The target is a hemerythrin HHE cation binding domain protein from Nitratifractor, and the sequence shown may be just one domain of it.

Target sequence: MFSLFEPKQRKLVKQWKKEHEELVILGEKVIGEYVKNNQEATKRYLKKFVDMAVDHLGSEDIEMFKMLRDTDMNDKKVEELIFQFQNSFKDTKMTLMKFLAKYVRDDAQFDEEFFDTFQNILEILKERINYEEDNLYLYLSLS

The site is a largely helical surface where hydrophobic patches lie among charged side chains. A 72-residue minibinder meets it with its first and third helices.

Starting binder: QRSAFDARVRWLAQSIYLYALLRARRSGVDEDEERALEDARDFLERAEEGTVSEDEVDEALEAYERMRKEDQ

Folding the sequences together gives this model.
């Protein structure tokens, strides 16, 4: 019978869960330094946050795409979970693209609009993280 | 089948473009990085039009992995 139990998938889930914890910590540090009016520290943590977020999102999206292409992985439950995930979070990357264009620059200034926008991005990412860990990752790790 | 494939490719193309965009923001842009960003943008546009083949997906995945290895 087809087995979803692979060392690679379990290793990826473990790595992605660790990245989730680090992303939340970095995001909260951006907010904390902004509230302290420390523009330089806000910029440093923001750069680290964005680097990790984009790398993490890319890693997940690429691996999920590969899972959907794999004919040996023709598990209808996995397809359903990935489809629901993509549908629920289809706007996350466009939101992040717009944010990068405006605030990830050498001359960026972190005003009230930045703070409101960043809080929204962090909330969206936390929602995605919770969905992944409660649904998709749980299924992949038990396999 | 074509509709599902197009949706998956659009989702993939957004991830690749986001990564290429971040690279262009962090570094002094050389010719190879400008080309990679332009290629990623073109791929996203074709993905949104539904004009991407399986071979083009394979090329985009290879380019993405190359970009990530260079950043390691």
């Amino acid at each position: 019978m087809f087995s979803l139990f692979e060392p690679k998938q379990r290793k990826l889930v473990k790595q992605w869960k660790k990245e989730h914890e680090e992303l939340v910590i970095l995001g909260e540090k951006v907010i904390g330094e902004y509230v302290k009016n420390n523009q330089e520290a806000t910029k440093r943590y923001l750069k680290k946050f964005v680097d990790m977020a984009v790398d993490h999102l890319g890693s997940e999206d690429i691996e999920m795409f590969k899972m959907l292409r794999d004919t040996d992985m023709n598990d209808k439950k996995v397809e359903e979970l990935i489809f629901q995930f993509q549908n629920s979070f289809k706007d996350t990357k466009m939101t992040l693209m717009k944010f990068l264009a405006k605030y990830v620059r050498d001359d960026a200034q972190f005003d009230e609009e930045f703070f409101d926008t960043f809080q929204n991005i962090l909330e969206i990412l936390k929602e995605r993280i919770n969905y992944e860990e409660d649904n998709l990752y749980l299924y992949l790790s038990l396999s | 089948q074509r509709s599902a494939f197009d949706a998956r490719v659009r989702w993939l193309a957004q991830s690749i473009y986001l990564y290429a965009l971040l690279r262009a923001r962090r570094s002094g842009v050389d010719e190879d990085e400008e080309r990679a960003l332009e290629d990623a943008r073109d791929f996203l546009e074709r993905a949104e039009e539904g004009t991407v083949s399986e071979d083009e997906v394979d090329e985009a995945l290879e380019a993405y992995e190359r970009m990530r290895k260079e950043d390691q």

All structures here are computed, and every change in binding is a model's prediction about the interface, not a measurement. Each candidate carries mutations in the binder and is compared with the incumbent, the best design so far.

Problem: What does Val9→Tyr + Leu18→Gln do? Val9 grazes the target's Phe65, while Leu18 rests on its Val54, Lys93, Leu96 and Met97.

Solution: The candidate is expected to be a much weaker binder. Tyr9 settles against the target's Phe65, but Gln18 keeps only Met97. A polar amide may suit this greasy patch poorly, though the mutations are not tested separately.

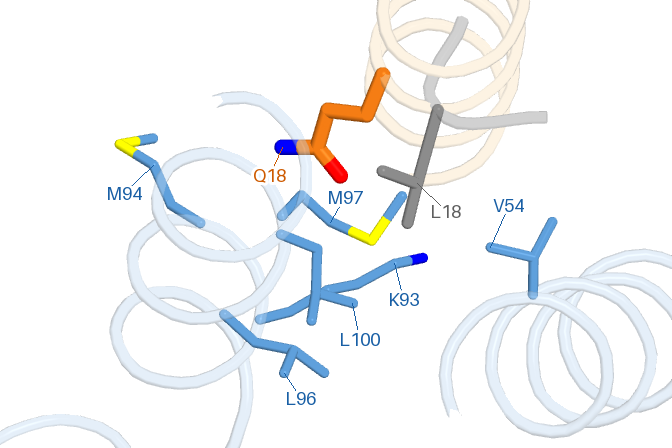
Leu18→Gln near the target's Val54, Leu96 and Met97, with the old side chain gray, the new one orange and target residues blue. Dashes in these pictures mark polar contacts in a single prediction; a bond that most other predictions lack is treated as absent in the text.

Problem: How about Arg8→Trp + Leu18→Ala? Arg8 lies against the target's Phe65 and Leu68, and Leu18 covers the patch around its Met97.

Solution: The pair is predicted to impair binding severely. The model cannot place the binder reliably, so no contacts explain why.

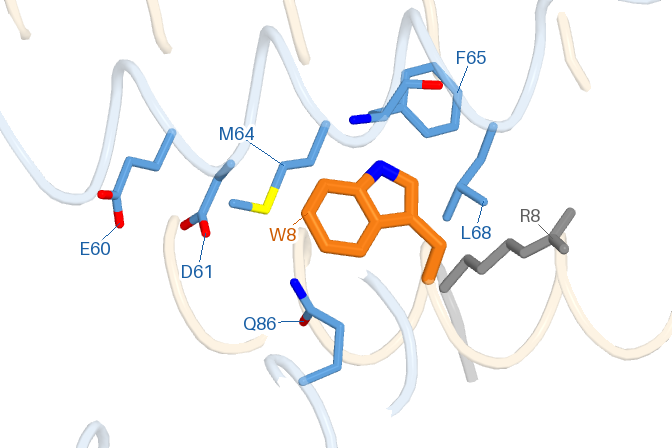
Arg8→Trp beside the target's Phe65 and Leu68.

Problem: What follows from Gln14→Tyr + Leu18→Phe + Tyr19→Ala? Gln14 and Leu18 both touch the target's Lys93 and Met97, and Tyr19 touches its Val54.

Solution: Predicted binding drops steeply, again without a dependable pose. The new rings might crowd each other, but that is conjecture.

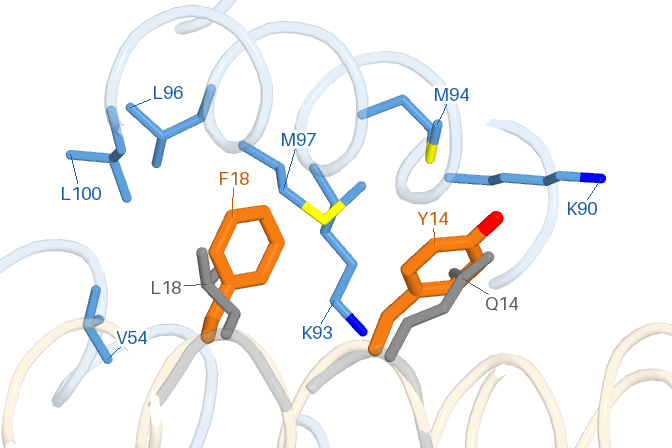
Leu18→Phe and Gln14→Tyr near the target's Lys93 and Met97.

Problem: What happens with Ser15→Gln + Tyr64→Met? Ser15 hydrogen-bonds to the target's Asp61 and Lys93, and Tyr64 lies over its Gly58 and Ile62.

Solution: A far weaker binder is expected. Gln15 still bonds to the target's Lys93 but trades Asp61 for the backbone of Val54, while Met64 loses Gly58. The site may prefer a short polar group at 15 and a flat ring at 64.

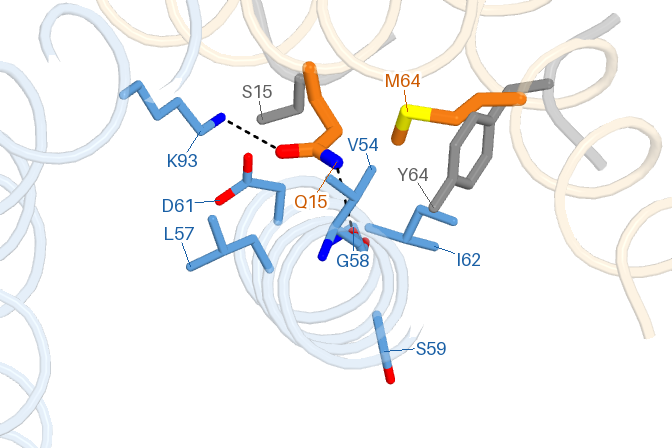
Ser15→Gln and Tyr64→Met among the target's Gly58, Asp61, Ile62 and Lys93.

Problem: How does Arg8→Val + Arg26→Asn fare? Arg8 leans on the target's Phe65 and Leu68, and Arg26 forms a salt bridge with its Asp51.

Solution: These mutations are predicted to impair binding greatly. Asparagine cannot supply the salt bridge, but the pose is too uncertain to establish a cause.

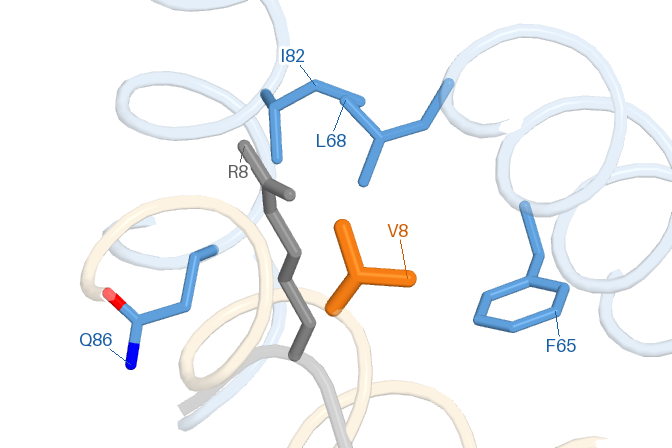
Arg8→Val near the target's Phe65 and Leu68.

Problem: What about Leu22→Tyr + Arg25→Trp? Leu22 contacts the target's Val50, Asp51 and Val54, and Arg25 its Ala101.

Solution: Predicted binding is about the same, and the incumbent stays. Tyr22 adds a hydrogen bond to the target's Asp51, and Trp25 reaches its Lys47 and Val104. The binder's Arg26 loses its salt bridge, perhaps cancelling those gains.

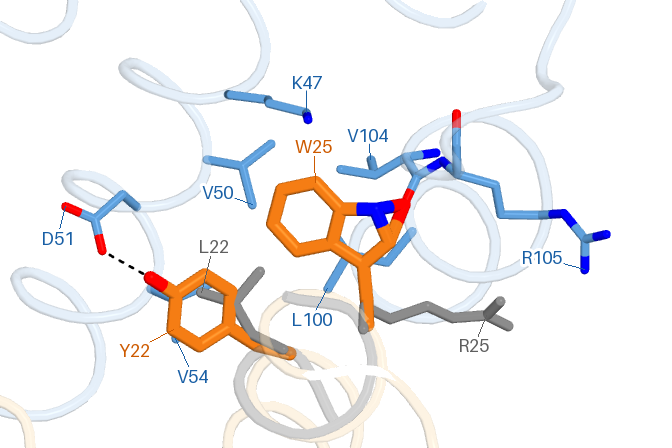
Leu22→Tyr and Arg25→Trp with the target's Lys47, Asp51 and Val104.

Problem: What comes of Gln14→Gly + Leu22→Val + Arg68→His? Gln14 touches the target's Lys93 and Met97, Leu22 sits by its Val50, Asp51 and Val54, and Arg68 pairs with its Asp55.

Solution: This candidate is expected to be a much weaker binder. Gly14 hardly reaches the target, Val22 keeps the valines but not Asp51, and His68 swaps the salt bridge for a hydrogen bond. Several losses could contribute.

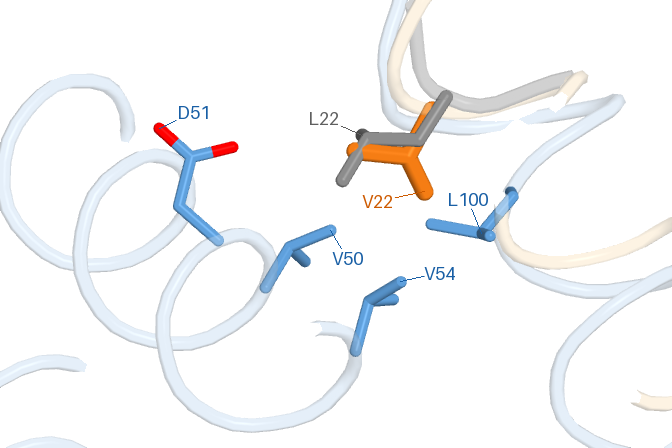
Leu22→Val by the target's Val50, Asp51 and Val54.

Problem: What is the effect of Leu12→Pro + Gln14→Glu + Arg68→Ala? Leu12 nestles against the target's Ile62 and Phe65, Gln14 meets its Lys93 and Met97, and Arg68 bridges to its Asp55.

Solution: Binding is predicted to suffer badly, and no trustworthy pose emerges. Proline disrupts backbone hydrogen bonding within a helix, making it a plausible suspect.

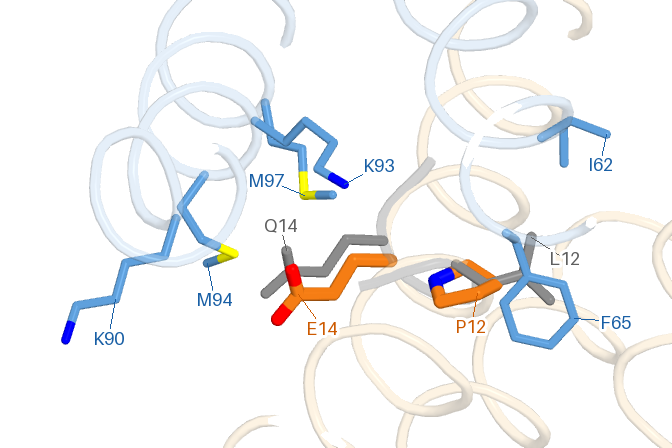
Gln14→Glu and Leu12→Pro, laid onto the earlier design's pose, near the target's Ile62, Phe65 and Lys93.

Problem: How does Leu22→Val + Tyr64→Phe compare? Leu22 faces the target's Val50, Asp51 and Val54, and Tyr64 covers its Gly58 and Ile62.

Solution: The pair is predicted to improve binding and becomes the incumbent. Val22 retains the old contacts and adds the target's Leu100, while Phe64 keeps the ring's partners without a hydroxyl. Both may fit their mostly nonpolar surroundings better. Val22 also appeared in a much weaker candidate, so its companions evidently matter.

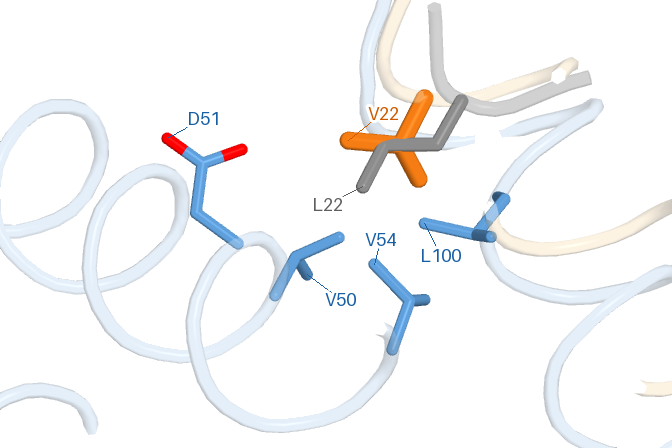
Leu22→Val with the target's Val50, Val54 and Leu100.

Problem: What does Trp11→Phe + Arg68→Val change? Trp11 hydrogen-bonds to the target's Asp61 and Lys93 and nests among its Phe85, Gln86, Phe89 and Lys90. Arg68 pairs with the target's Asp55.

Solution: The result is expected to be a weaker binder. Phe11 touches only the target's Gln86, and Val68 gives up the salt bridge for contact with Ile62. A smaller ring without a hydrogen-bond donor probably serves this pocket less well.

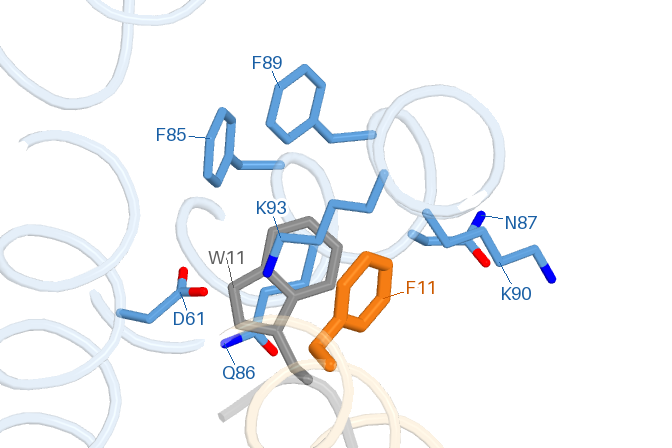
Trp11→Phe among the target's Asp61, Phe85, Gln86 and Phe89.

Problem: And Val57→Gly + Glu65→Phe? Val57 touches the target's Phe65, and Glu65 forms a salt bridge with its Lys66.

Solution: Predicted binding falls sharply. Gly57 scarcely meets the target's Phe65, and the binder's new ring rests on Ile62 with no charge to offer Lys66. Glycine may also loosen the third helix.

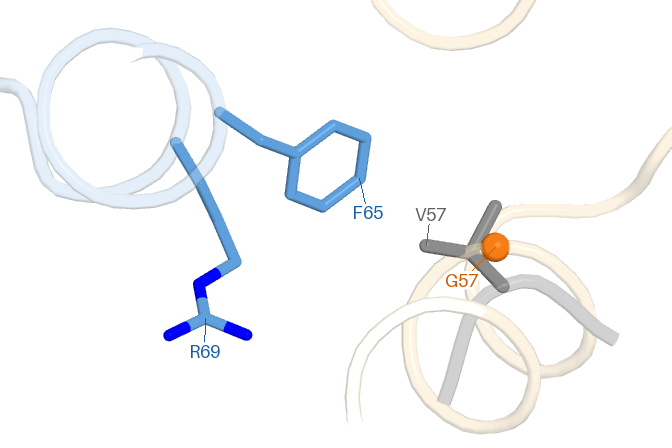
Val57→Gly near the target's Phe65 and Arg69.

Problem: Where does Gln14→Met + Val22→Ser + Val57→Leu lead? Gln14 contacts the target's Lys93 and Met97, Val22 its Val50, Asp51, Val54 and Leu100, and Val57 its Phe65.

Solution: It is predicted to impair binding markedly. Leu57 keeps its partner, but Met14 holds only the target's Lys93 and Ser22 only Val54. Serine may be too small and polar for that patch.

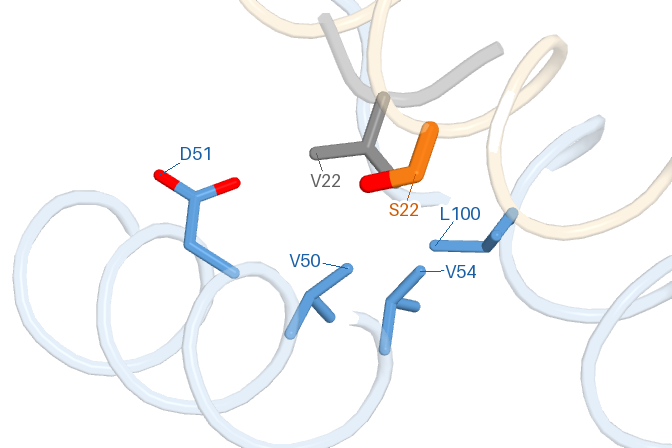
Val22→Ser beside the target's Val50, Val54 and Leu100.

Problem: What happens with Ala4→Arg + Arg8→Gln + Leu12→Ala? Ala4 has no stable partner. Arg8 touches the target's Phe65 and Leu68 and pairs with its Glu79, while Leu12 meets its Ile62 and Phe65.

Solution: This candidate is expected to be a stronger binder and takes over as incumbent. Arg4 forms a salt bridge with the target's Glu80, and both Arg4 and Gln8 reach its Phe83. Ala12 keeps the target's Phe65 as the binder's Ile16 picks up Ile62. The extended interface may explain the gain.

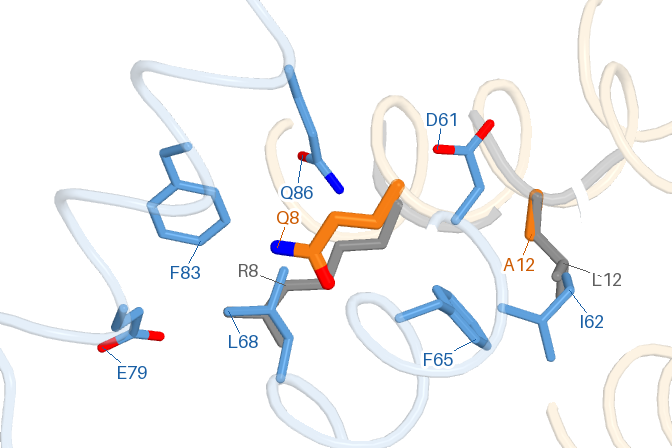
Arg8→Gln and Leu12→Ala with the target's Phe65, Leu68 and Phe83.

Problem: What about Arg4→Ala + Arg68→Gln? These arginines pair with the target's Glu80 and Asp55, respectively.

Solution: The mutations are predicted to impair binding. Neither replacement holds a lasting contact, suggesting that at least one of the salt bridges matters.

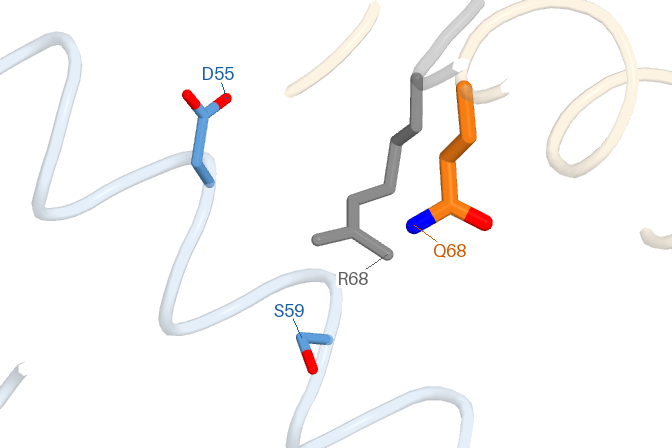
Arg68→Gln near the target's Asp55 and Ser59.

Problem: How does Gln8→Asn + Phe64→Ser fare? Gln8 lies against the target's Phe65, Leu68 and Phe83, and Phe64 against its Gly58 and Ile62.

Solution: A much weaker binder is expected. Asn8 hydrogen-bonds to the target's Gln86 and Phe65 backbone but loses Phe83, while Ser64 makes no consistent contact. The new bonds apparently cannot replace the lost packing.

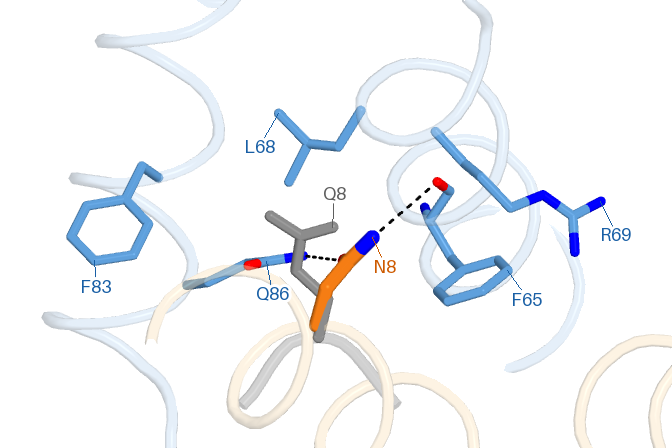
Gln8→Asn among the target's Phe65, Phe83 and Gln86.

Problem: What does Ala12→Leu + Leu61→Ile do? Both old residues touch the target's Phe65, and Leu61 also meets its Ile62.

Solution: Predicted binding is essentially unchanged, so the incumbent remains. Both positions keep their partners, suggesting some freedom among nonpolar side chains.

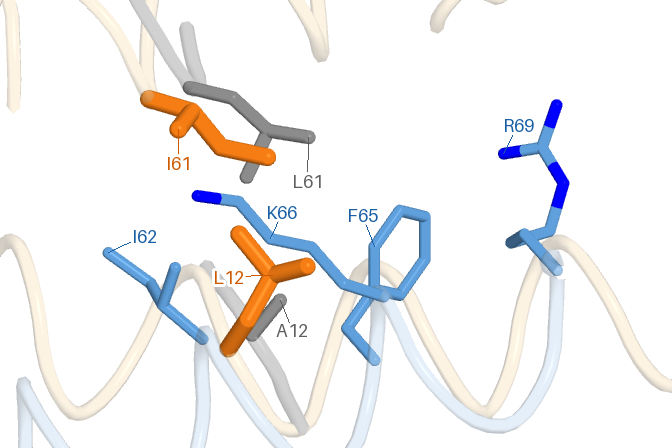
Leu61→Ile and Ala12→Leu by the target's Ile62 and Phe65.

Problem: What comes of Leu18→Gly + Lys69→Arg? Leu18 rests on the target's Lys93, Leu96 and Met97, while Lys69 has no regular partner.

Solution: The pair is predicted to improve binding and becomes the incumbent. Gly18 only brushes the target, and the binder's Arg69 finds no steady partner. However, the binder's Gln14 and Tyr17 now reach the target's Met94, and Leu21 reaches its Ala101. The helix may settle differently, but contacts do not fully explain the gain, especially as Ala18 featured in a far weaker candidate.

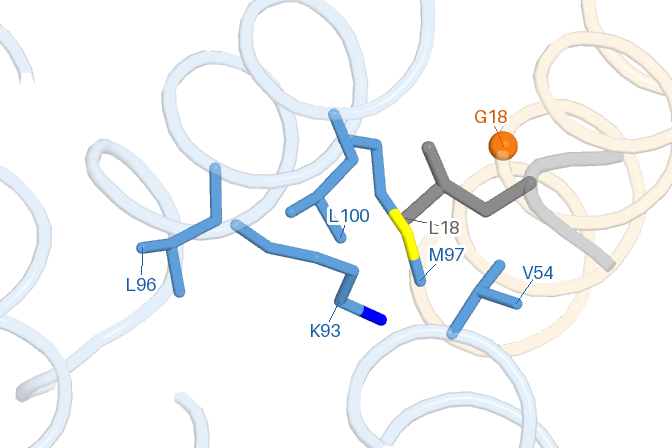
Leu18→Gly near the target's Val54, Leu96 and Met97.

Problem: What follows from Gln8→His + Trp11→Arg? Gln8 touches the target's Phe65, Leu68 and Phe83 and hydrogen-bonds to its Gln86. Trp11 occupies the target's pocket around Asp61, Phe85 and Phe89.

Solution: This candidate is expected to be a far weaker binder. His8 preserves the old contacts, whereas Arg11 leaves the pocket's rings and bonds to the target's Gln86 and Asn87. Lost aromatic packing is the likelier cause.

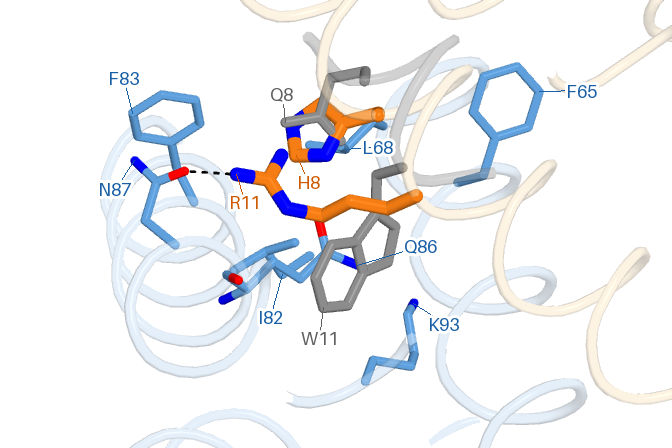
Trp11→Arg and Gln8→His near the target's Phe65, Gln86 and Asn87.

The best design carries Ala4→Arg + Arg8→Gln + Leu12→Ala + Leu18→Gly + Leu22→Val + Tyr64→Phe + Lys69→Arg and is expected to be a much stronger binder than the starting one.

Final binder: QRSRFDAQVRWAAQSIYGYALVRARRSGVDEDEERALEDARDFLERAEEGTVSEDEVDEALEAFERMRREDQ

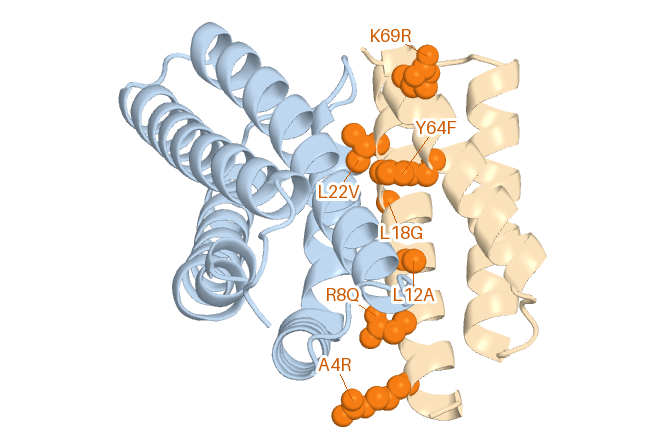
The whole final complex, with the target pale blue, the binder pale orange and side chains that differ from the start as orange spheres.

Because mutations always come in groups, the lessons for individual positions are inferences. The predictions favor tryptophan at binder position 11, in the target's Phe85 and Phe89 pocket, and a small hydrogen-bonding serine at 15, facing its Asp61 and Lys93. They favor phenylalanine at 64 over the target's Gly58 and Ile62, valine at 22 against its Val54, and glutamine at 8 reaching its Phe83. Nonpolar side chains at 12, 57 and 61 cover the target's Phe65. Glycine at 18 is favored only in the combination tested.

Around this core, the predictions favor complementary charges: binder arginines at 4, 26 and 68 for the target's Glu80, Asp51 and Asp55, and binder acids at 54, 58 and 65 for its Arg69 and Lys66. They argue against replacing Trp11, putting serine at 22 or 64, introducing proline into the first helix, or stripping away those salt bridges.